# Side-chain swaps in a minibinder for 6,7-dimethyl-8-ribityllumazine synthase

The target is 6,7-dimethyl-8-ribityllumazine synthase.

Target sequence: MSRYAIVAGTFYRGLADSLIASARQVFEEVGGEVEVFEVPGAFELPLAARFCADSGRYDGIACLGAVIRGETTHYDYVCGESARGIMDVQLATGVPCGFGVLTVESMAQAEARASGGKRASGAHAAEAVLALLAVRGQVGA

Starting binder: SNNVVRVTMPRDRSLVNRVMDRLLELVRENGLQVEAMAGLAQGDTFTIYIIFAEDSPRDVLRQLKADLEAVQ

Backbone model:
Amino acid sequence: MSRYAIVAGTFYRGLADSLIASARQVFEEVGGEVEVFEVPGAFELPLAARFCADSGRYDGIACLGAVIRGETTHYDYVCGESARGIMDVQLATGVPCGFGVLTVESMAQAEARASGGKRASGAHAAEAVLALLAVRGQVGA
Amino acid sequence: SNNVVRVTMPRDRSLVNRVMDRLLELVRENGLQVEAMAGLAQGDTFTIYIIFAEDSPRDVLRQLKADLEAVQ
């Protein structure tokens, strides 16, 4: 039975809830069990994901959050460092980590991208994890 | 999918970091919207899997993929 972690930055609570819901739905639709871990923001995602990966308890991890230009100080820095950090977790541990952090210009853009079911960014993050796990299964890794 | 880019490279931290730096630069320069991305380490290789917005210009994504491969 597959287990997945969702690590979500909750700086924007409503957005976080929407992202979590859509990612959870994707993992649960394929029969996965889901555990959710909350952190303050996108900057904390890489370390939290590393803890999940190192535990050996999860087949894949979805990392969710939002960074909004004009509301998040140091926008470019936070976006870049969170993406690099999350990618480094995958490189170091071999556990797929999906990066589903909204990087947008306004709250309206963020809300639009966090909602919408299968088109939601959280769903895409979970789908990316599942796609890579399917490839791994085919090659026997 | 037309909006998905996959790039495979040696599993080397320095190279992966350079590819990520180039990716983030290209996303900014071309105004692209990344919906999600993930990585897969398998033995000595690493694959970056990127989902862009459905309306992303196909020619831009094709050029981006070539640019990322050129980092290698």
């Amino acid at each position: 039975m597959s287990r997945y972690a969702i690590v979500a930055g909750t700086f924007y609570r409503g957005l976080a809830d929407s992202l979590i819901a859509s990612a959870r739905q994707v993992f649960e639709e394929v029969g996965g069990e889901v555990e959710v871990f909350e952190v303050p923001g996108a900057f904390e995602l890489p370390l939290a994901a590393r803890f999940c990966a190192d535990s050996g308890r999860y087949d894949g991890i979805a990392c969710l959050g939002a960074v909004i230009r004009g509301e998040t100080t140091h926008y470019d820095y936070v976006c870049g460092e969170s993406a690099r950090g999350i990618m480094d977790v995958q490189l170091a541990t071999g556990v797929p980590c999906g990066f589903g952090v909204l990087t947008v210009e306004s709250m309206a853009q963020a809300e639009a991208r966090a909602s919408g079911g299968k088109r939601a960014s959280g769903a895409h993050a979970a789908e990316a994890v599942l796609a890579l796990l399917a490839v791994r299964g085919q090659v026997g890794a | 999918s037309n909006n998905v880019v996959r790039v495979t490279m040696p599993r080397d931290r320095s190279l992966v970091n350079r590819v990520m730096d180039r990716l983030l630069e290209l996303v900014r320069e071309n105004g692209l919207q990344v919906e999600a991305m993930a990585g897969l380490a398998q033995g000595d290789t690493f694959t970056i899997y990127i989902i862009f917005a459905e309306d992303s210009p196909r020619d831009v994504l094709r050029q981006l993929k070539a640019d990322l491969e050129a980092v290698q």

Every structure and effect described here is computed rather than measured, with outcomes based on how a prediction model rates the interface.

## E35M

Q: What happens when binder E35, on strand 2, becomes methionine?

A: Predicted binding is about the same, so the starting design remains the parent. Methionine still lies against target R113, S121 and H124 and has a backbone hydrogen bond to S121, which may offset the loss of glutamate's salt bridge to R113. Neighboring binder V34 also loses its backbone hydrogen bond to that arginine.

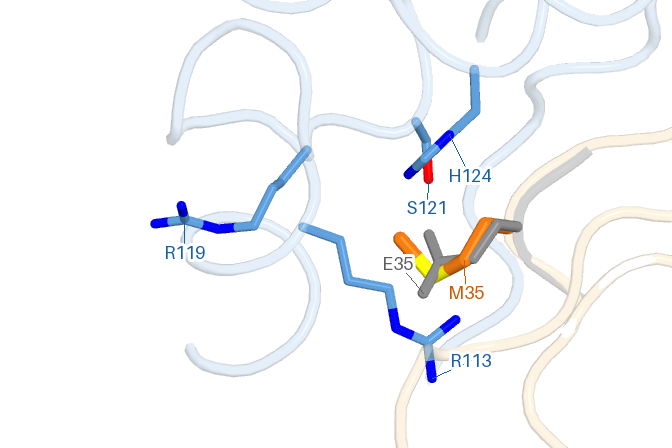
E35M beside target R113, R119, S121 and H124, with the old side chain in gray, the new one in orange and target residues in blue. In every panel, a dashed line is a polar contact in that particular model; the text goes by what most predictions agree on, which may be fewer bonds.

## I48V

Q: Does shortening binder I48, on strand 3, to valine matter?

A: The calculation is indifferent, and the parent stays. Isoleucine only grazes target M87 and valine has no lasting contact, so there seems to be little to lose.

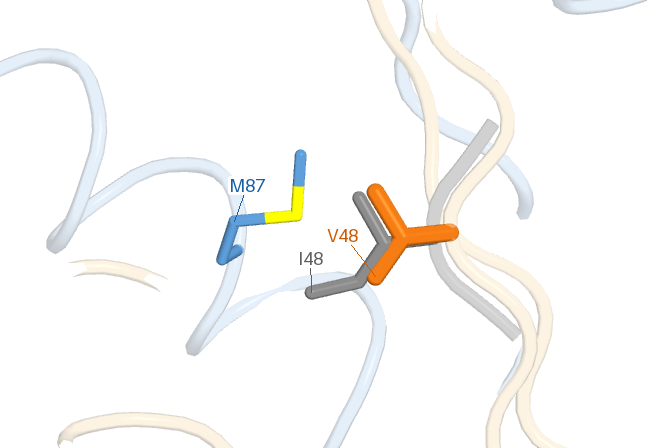
I48V beside target M87.

## E54Q

Q: What if E54, in a binder loop, becomes glutamine?

A: The swap is computed to be neutral and is not kept. Removing the charge ends a salt bridge with target R119 and leaves only a glancing contact, suggesting that this pairing contributes little.

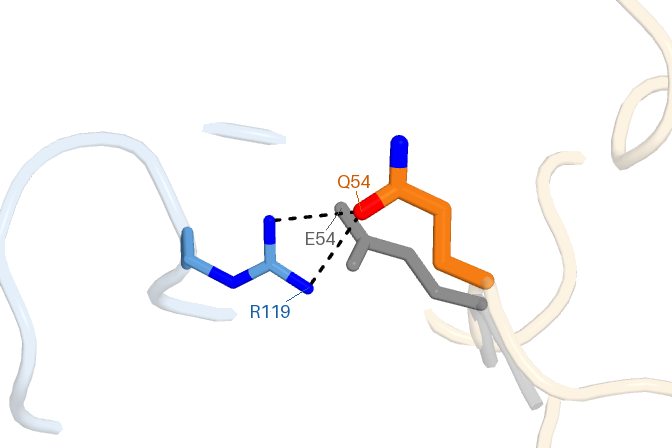
E54Q beside target R119.

## D12G

Q: How does glycine fare in place of the binder's loop residue D12?

A: Predicted stability hardly moves, so D12 stays. Aspartate has no persistent contact with the target, and glycine merely brushes target L91. Elsewhere, binder E54 loses its salt bridge to target R119, again without evident cost.

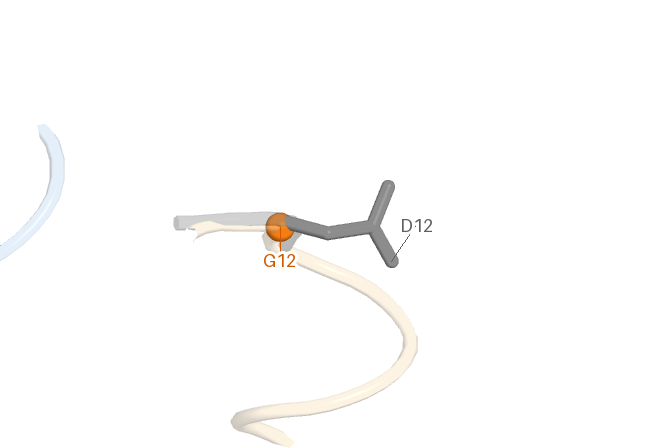
D12G, with no target residue near enough to draw.

## Q42W

Q: What does tryptophan do at binder Q42, on strand 2?

A: This variant is predicted to bind much like the parent, which is retained. Glutamine skims target V135, R136, V139 and A141, whereas tryptophan settles against V139. That nonpolar contact apparently adds little.

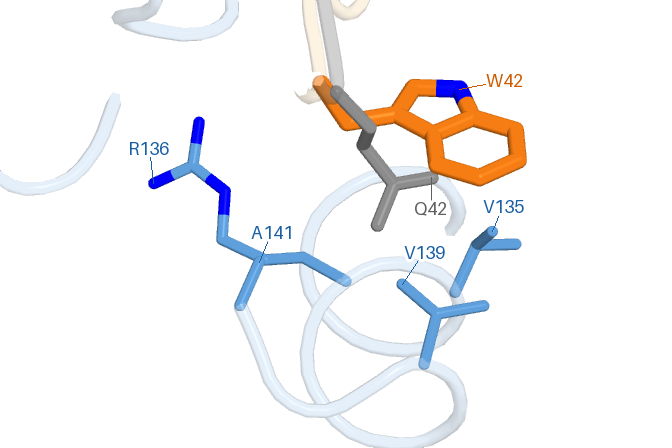
Q42W among target V135, R136, V139 and A141.

## I51L

Q: What comes of swapping binder I51, on strand 3, for leucine?

A: The computed effect is negligible, and I51 remains. Both isomers rest on target H124, which seems to accept either branching pattern.

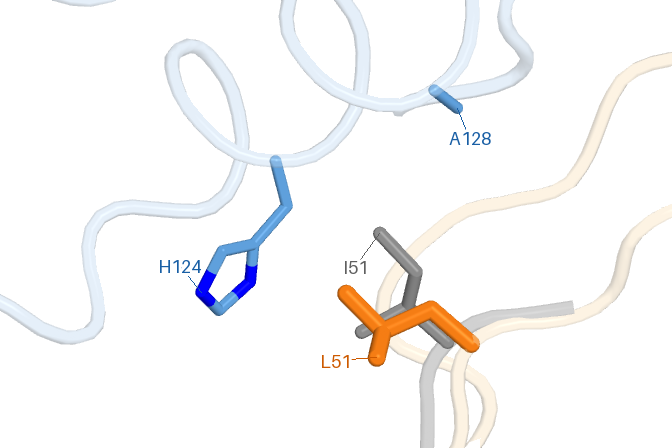
I51L beside target H124 and A128.

## E54D

Q: What if binder E54 becomes the shorter aspartate?

A: The calculation shows no real preference, leaving the parent in place. The charge survives, but the salt bridge with target R119 does not, probably for lack of reach. As with E54Q, the bridge looks dispensable.

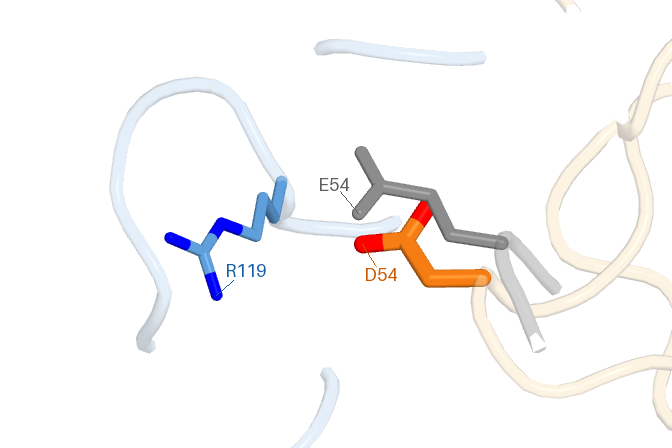
E54D beside target R119.

## D21Y

Q: How does tyrosine compare with binder D21, on helix 1?

A: The complex is predicted to be about as stable as before, and the swap is set aside. A salt bridge with target R84 gives way to a faint touch. Water competes for charged groups, which may explain why losing the pair costs so little.

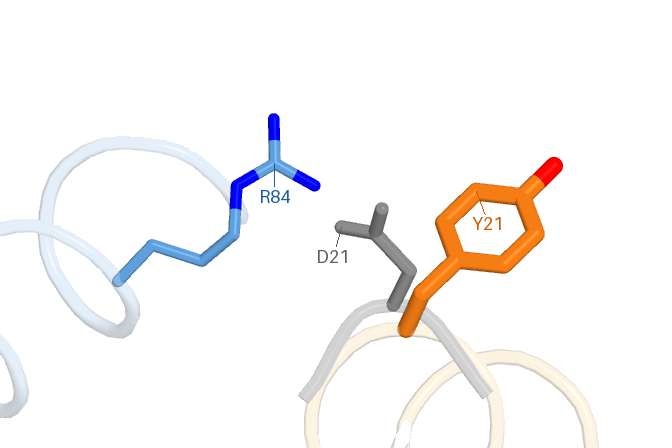
D21Y beside target R84.

## Q42D

Q: What does a negative charge, from aspartate, do at binder Q42?

A: Predicted binding is essentially unchanged, as is the parent. Of glutamine's light contacts, aspartate keeps only the one with target V139. In this parent, the position appears to matter little.

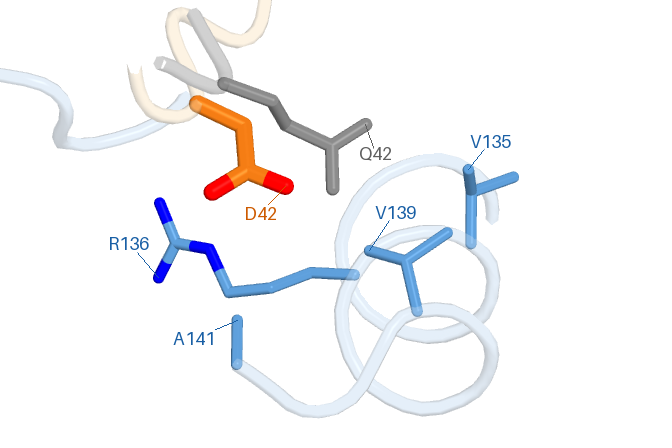
Q42D among target V135, R136, V139 and A141.

## A36I

Q: What happens when binder A36, on strand 2, becomes isoleucine?

A: The swap is computed to be unfavorable and is dropped. Alanine's methyl group sits against H124 and A125 on a target helix. A larger, branched side chain may not fit there, but the variant cannot be placed reliably on the target, so crowding is only an inference.

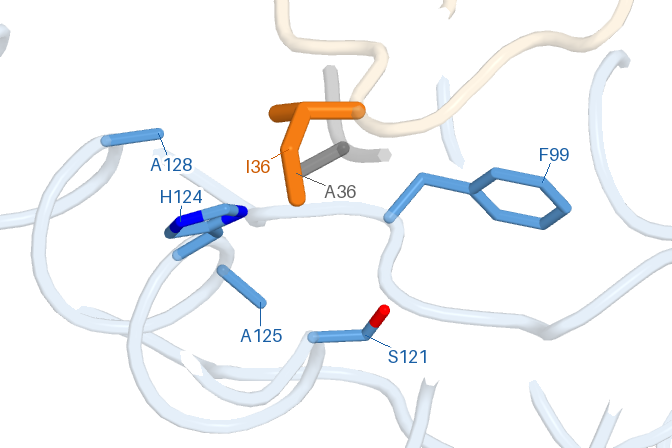
A36I among target F99, S121, H124, A125 and A128.

## M37Y

Q: How does tyrosine fare in place of binder M37, on strand 2?

A: It is predicted to stabilize the complex greatly, and this variant becomes the parent. Like methionine, tyrosine presses against target M87 and F99 while its backbone hydrogen-bonds to that of F99, on a target strand. Elsewhere, binder V16 gains contact with target M87, binder M20 leaves target A83, and binder Q33 loses a hydrogen bond to target R113.

Since position 37 keeps the same partners, the contacts alone do not explain the gain. A rigid aromatic ring may fill this hydrophobic patch better than a flexible chain.

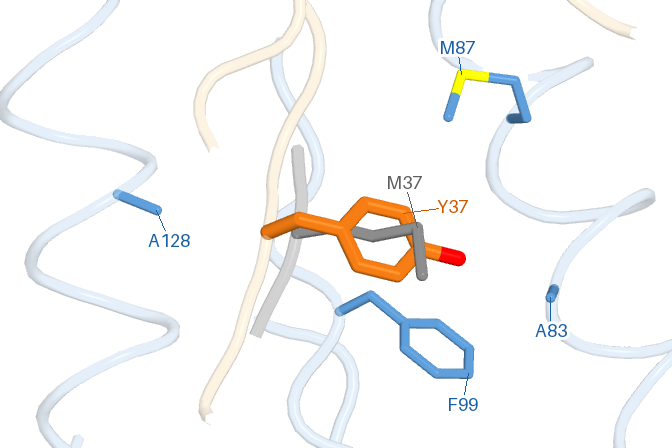
M37Y among target A83, M87, F99 and A128.

## R11A

Q: What if R11, in a binder loop, becomes alanine?

A: The variant is predicted to bind far worse, so R11 stays. Arginine lies against target L91 and hydrogen-bonds to its backbone. Alanine has no side-chain donor and scarcely reaches L91, and binder V16 also loses contact with target M87. The long arginine probably secures this edge of the interface.

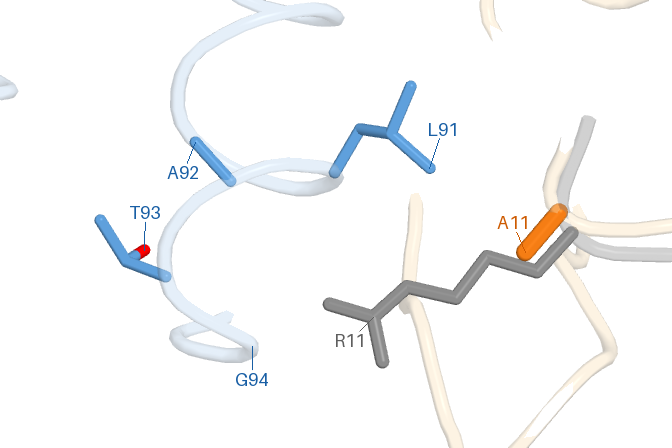
R11A beside target L91, A92, T93 and G94.

## Q42R

Q: What does a positive charge, from arginine, do at binder Q42?

A: The calculation strongly disfavors it, and the parent stands. In this parent, glutamine rests on target R136. Arginine instead contacts target V139 and A141 and hydrogen-bonds to the V139 backbone.

Repulsion from R136, or losing contact with it, may outweigh those additions. Tryptophan and aspartate were neutral here, but neither is positive, and both were tried in a parent whose Q42 only skimmed R136.

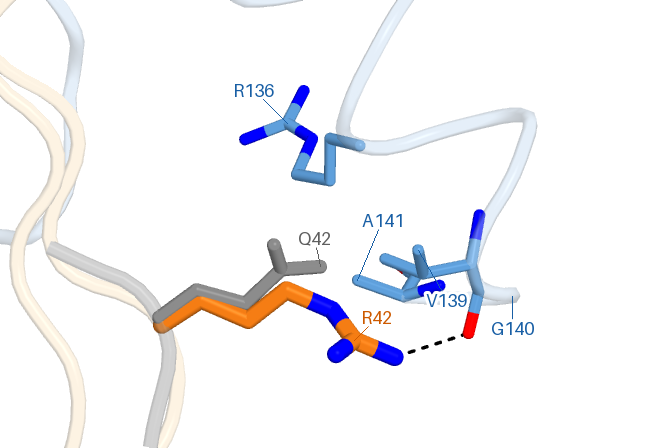
Q42R among target R136, V139, G140 and A141.

## G39Y

Q: What comes of replacing binder G39, on strand 2, with tyrosine?

A: This swap is predicted to destabilize the complex and is not carried forward. Glycine's backbone hydrogen-bonds to target Q90. Tyrosine instead nestles against target I86, M87 and Q90, hydrogen-bonds to the backbone of target A83, and pairs its own backbone with that of target C97.

Binder M20 and L24 gain contacts too, but binder R11 and V16 both let go of target L91. Given the R11A result, the ring plausibly makes room for itself at the expense of a more valuable hold.

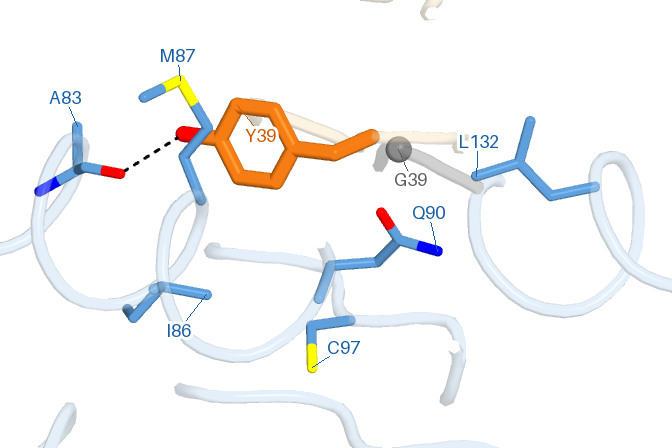
G39Y among target A83, I86, M87, Q90, C97 and L132.

## L24E

Q: How does glutamate compare with binder L24, on helix 1?

A: The swap is computed to be favorable and joins M37Y in the parent. Neither residue touches the target consistently in this comparison, so the contacts offer no explanation. Glutamate might suit an exposed site better, or feel a longer-range attraction to target R84.

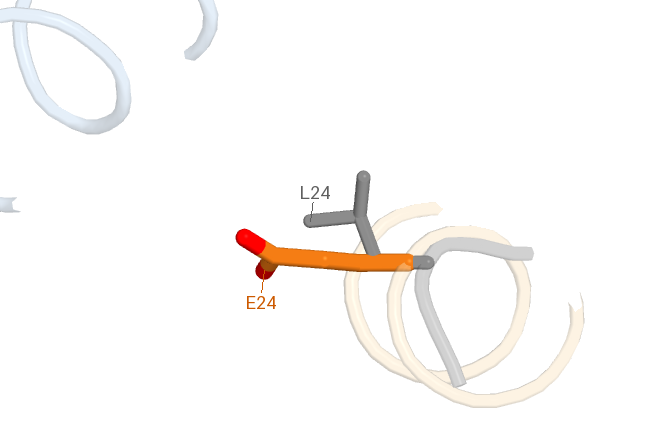
L24E, with no target residue near enough to draw.

## V4P

Q: What happens when binder V4, on strand 1, becomes proline?

A: Predicted binding holds level, and V4 is retained. Neither side chain engages the target. Proline often disrupts strands, but may be tolerated this close to the start of the chain.

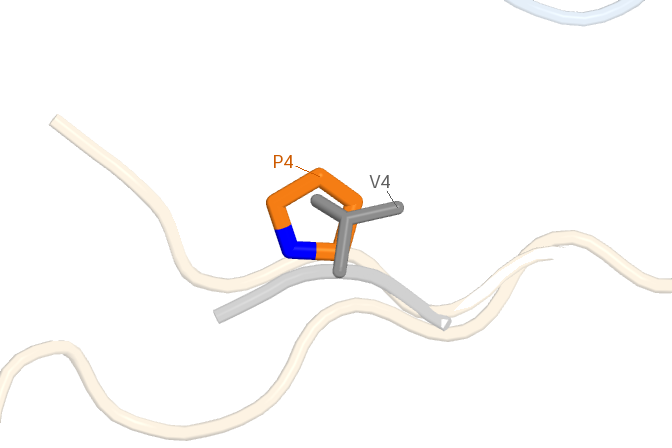
V4P, with no target residue near enough to draw.

## I48W

Q: What does tryptophan do at binder I48, on strand 3?

A: It is strongly favored by the calculation and is carried forward. Isoleucine has no stable target contact in this parent, whereas tryptophan reaches target M87. Binder M20 also gains contact with target A83 and R84, while binder Y37 gives up target M87 and binder F46 gives up target Q90.

The large ring likely spans a gap that neither isoleucine nor valine can fill, which would also fit the neutral result of I48V.

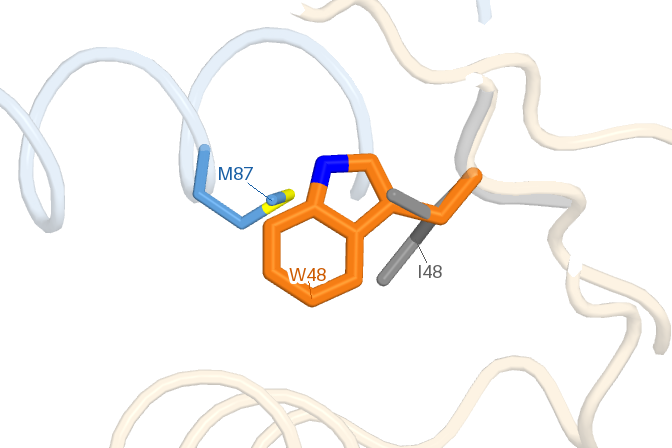
I48W beside target M87.

## M37Y, L24E and I48W together

The best design carries these three swaps: SNNVVRVTMPRDRSLVNRVMDRLEELVRENGLQVEAYAGLAQGDTFTWYIIFAEDSPRDVLRQLKADLEAVQ

It is predicted to bind far better than the starting design, and its interface is modelled with confidence. Here binder E24 does form a salt bridge with target R84, a possible clue to its earlier benefit.

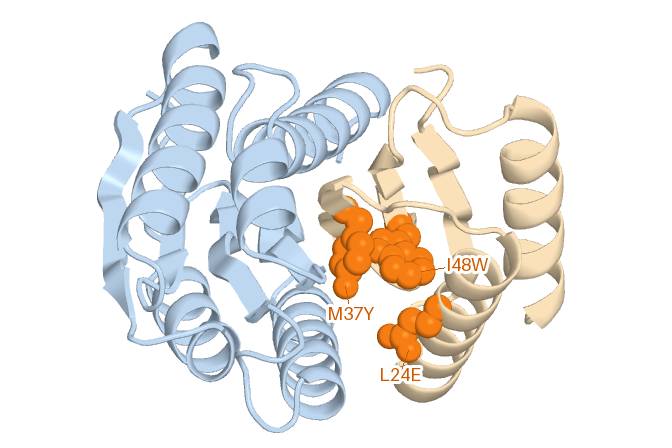
The whole final complex, with the target in pale blue, the binder in pale orange and side chains that differ from the start as orange spheres.

## What this target wants from a binder

The predictions favor large aromatic side chains at the target's hydrophobic patch around M87 and F99. Binder Y37 covers F99 while keeping its backbone hydrogen bond, and binder W48 reaches M87. They also favor arginine at binder position 11, holding target L91 through packing and a hydrogen bond to its backbone, and glutamate over leucine at position 24, near target R84.

Along binder strand 2, the calculation prefers small residues at positions 36 and 39, and glutamine over arginine at 42. The salt bridges from binder D21, E35 and E54 each appear replaceable, at least in the starting design.

The swaps to avoid, by these predictions, are those that trim binder R11, add bulk at A36 or G39, or put arginine at 42. New contacts are no guarantee of better predicted binding, especially when they cost the binder its hold on target L91.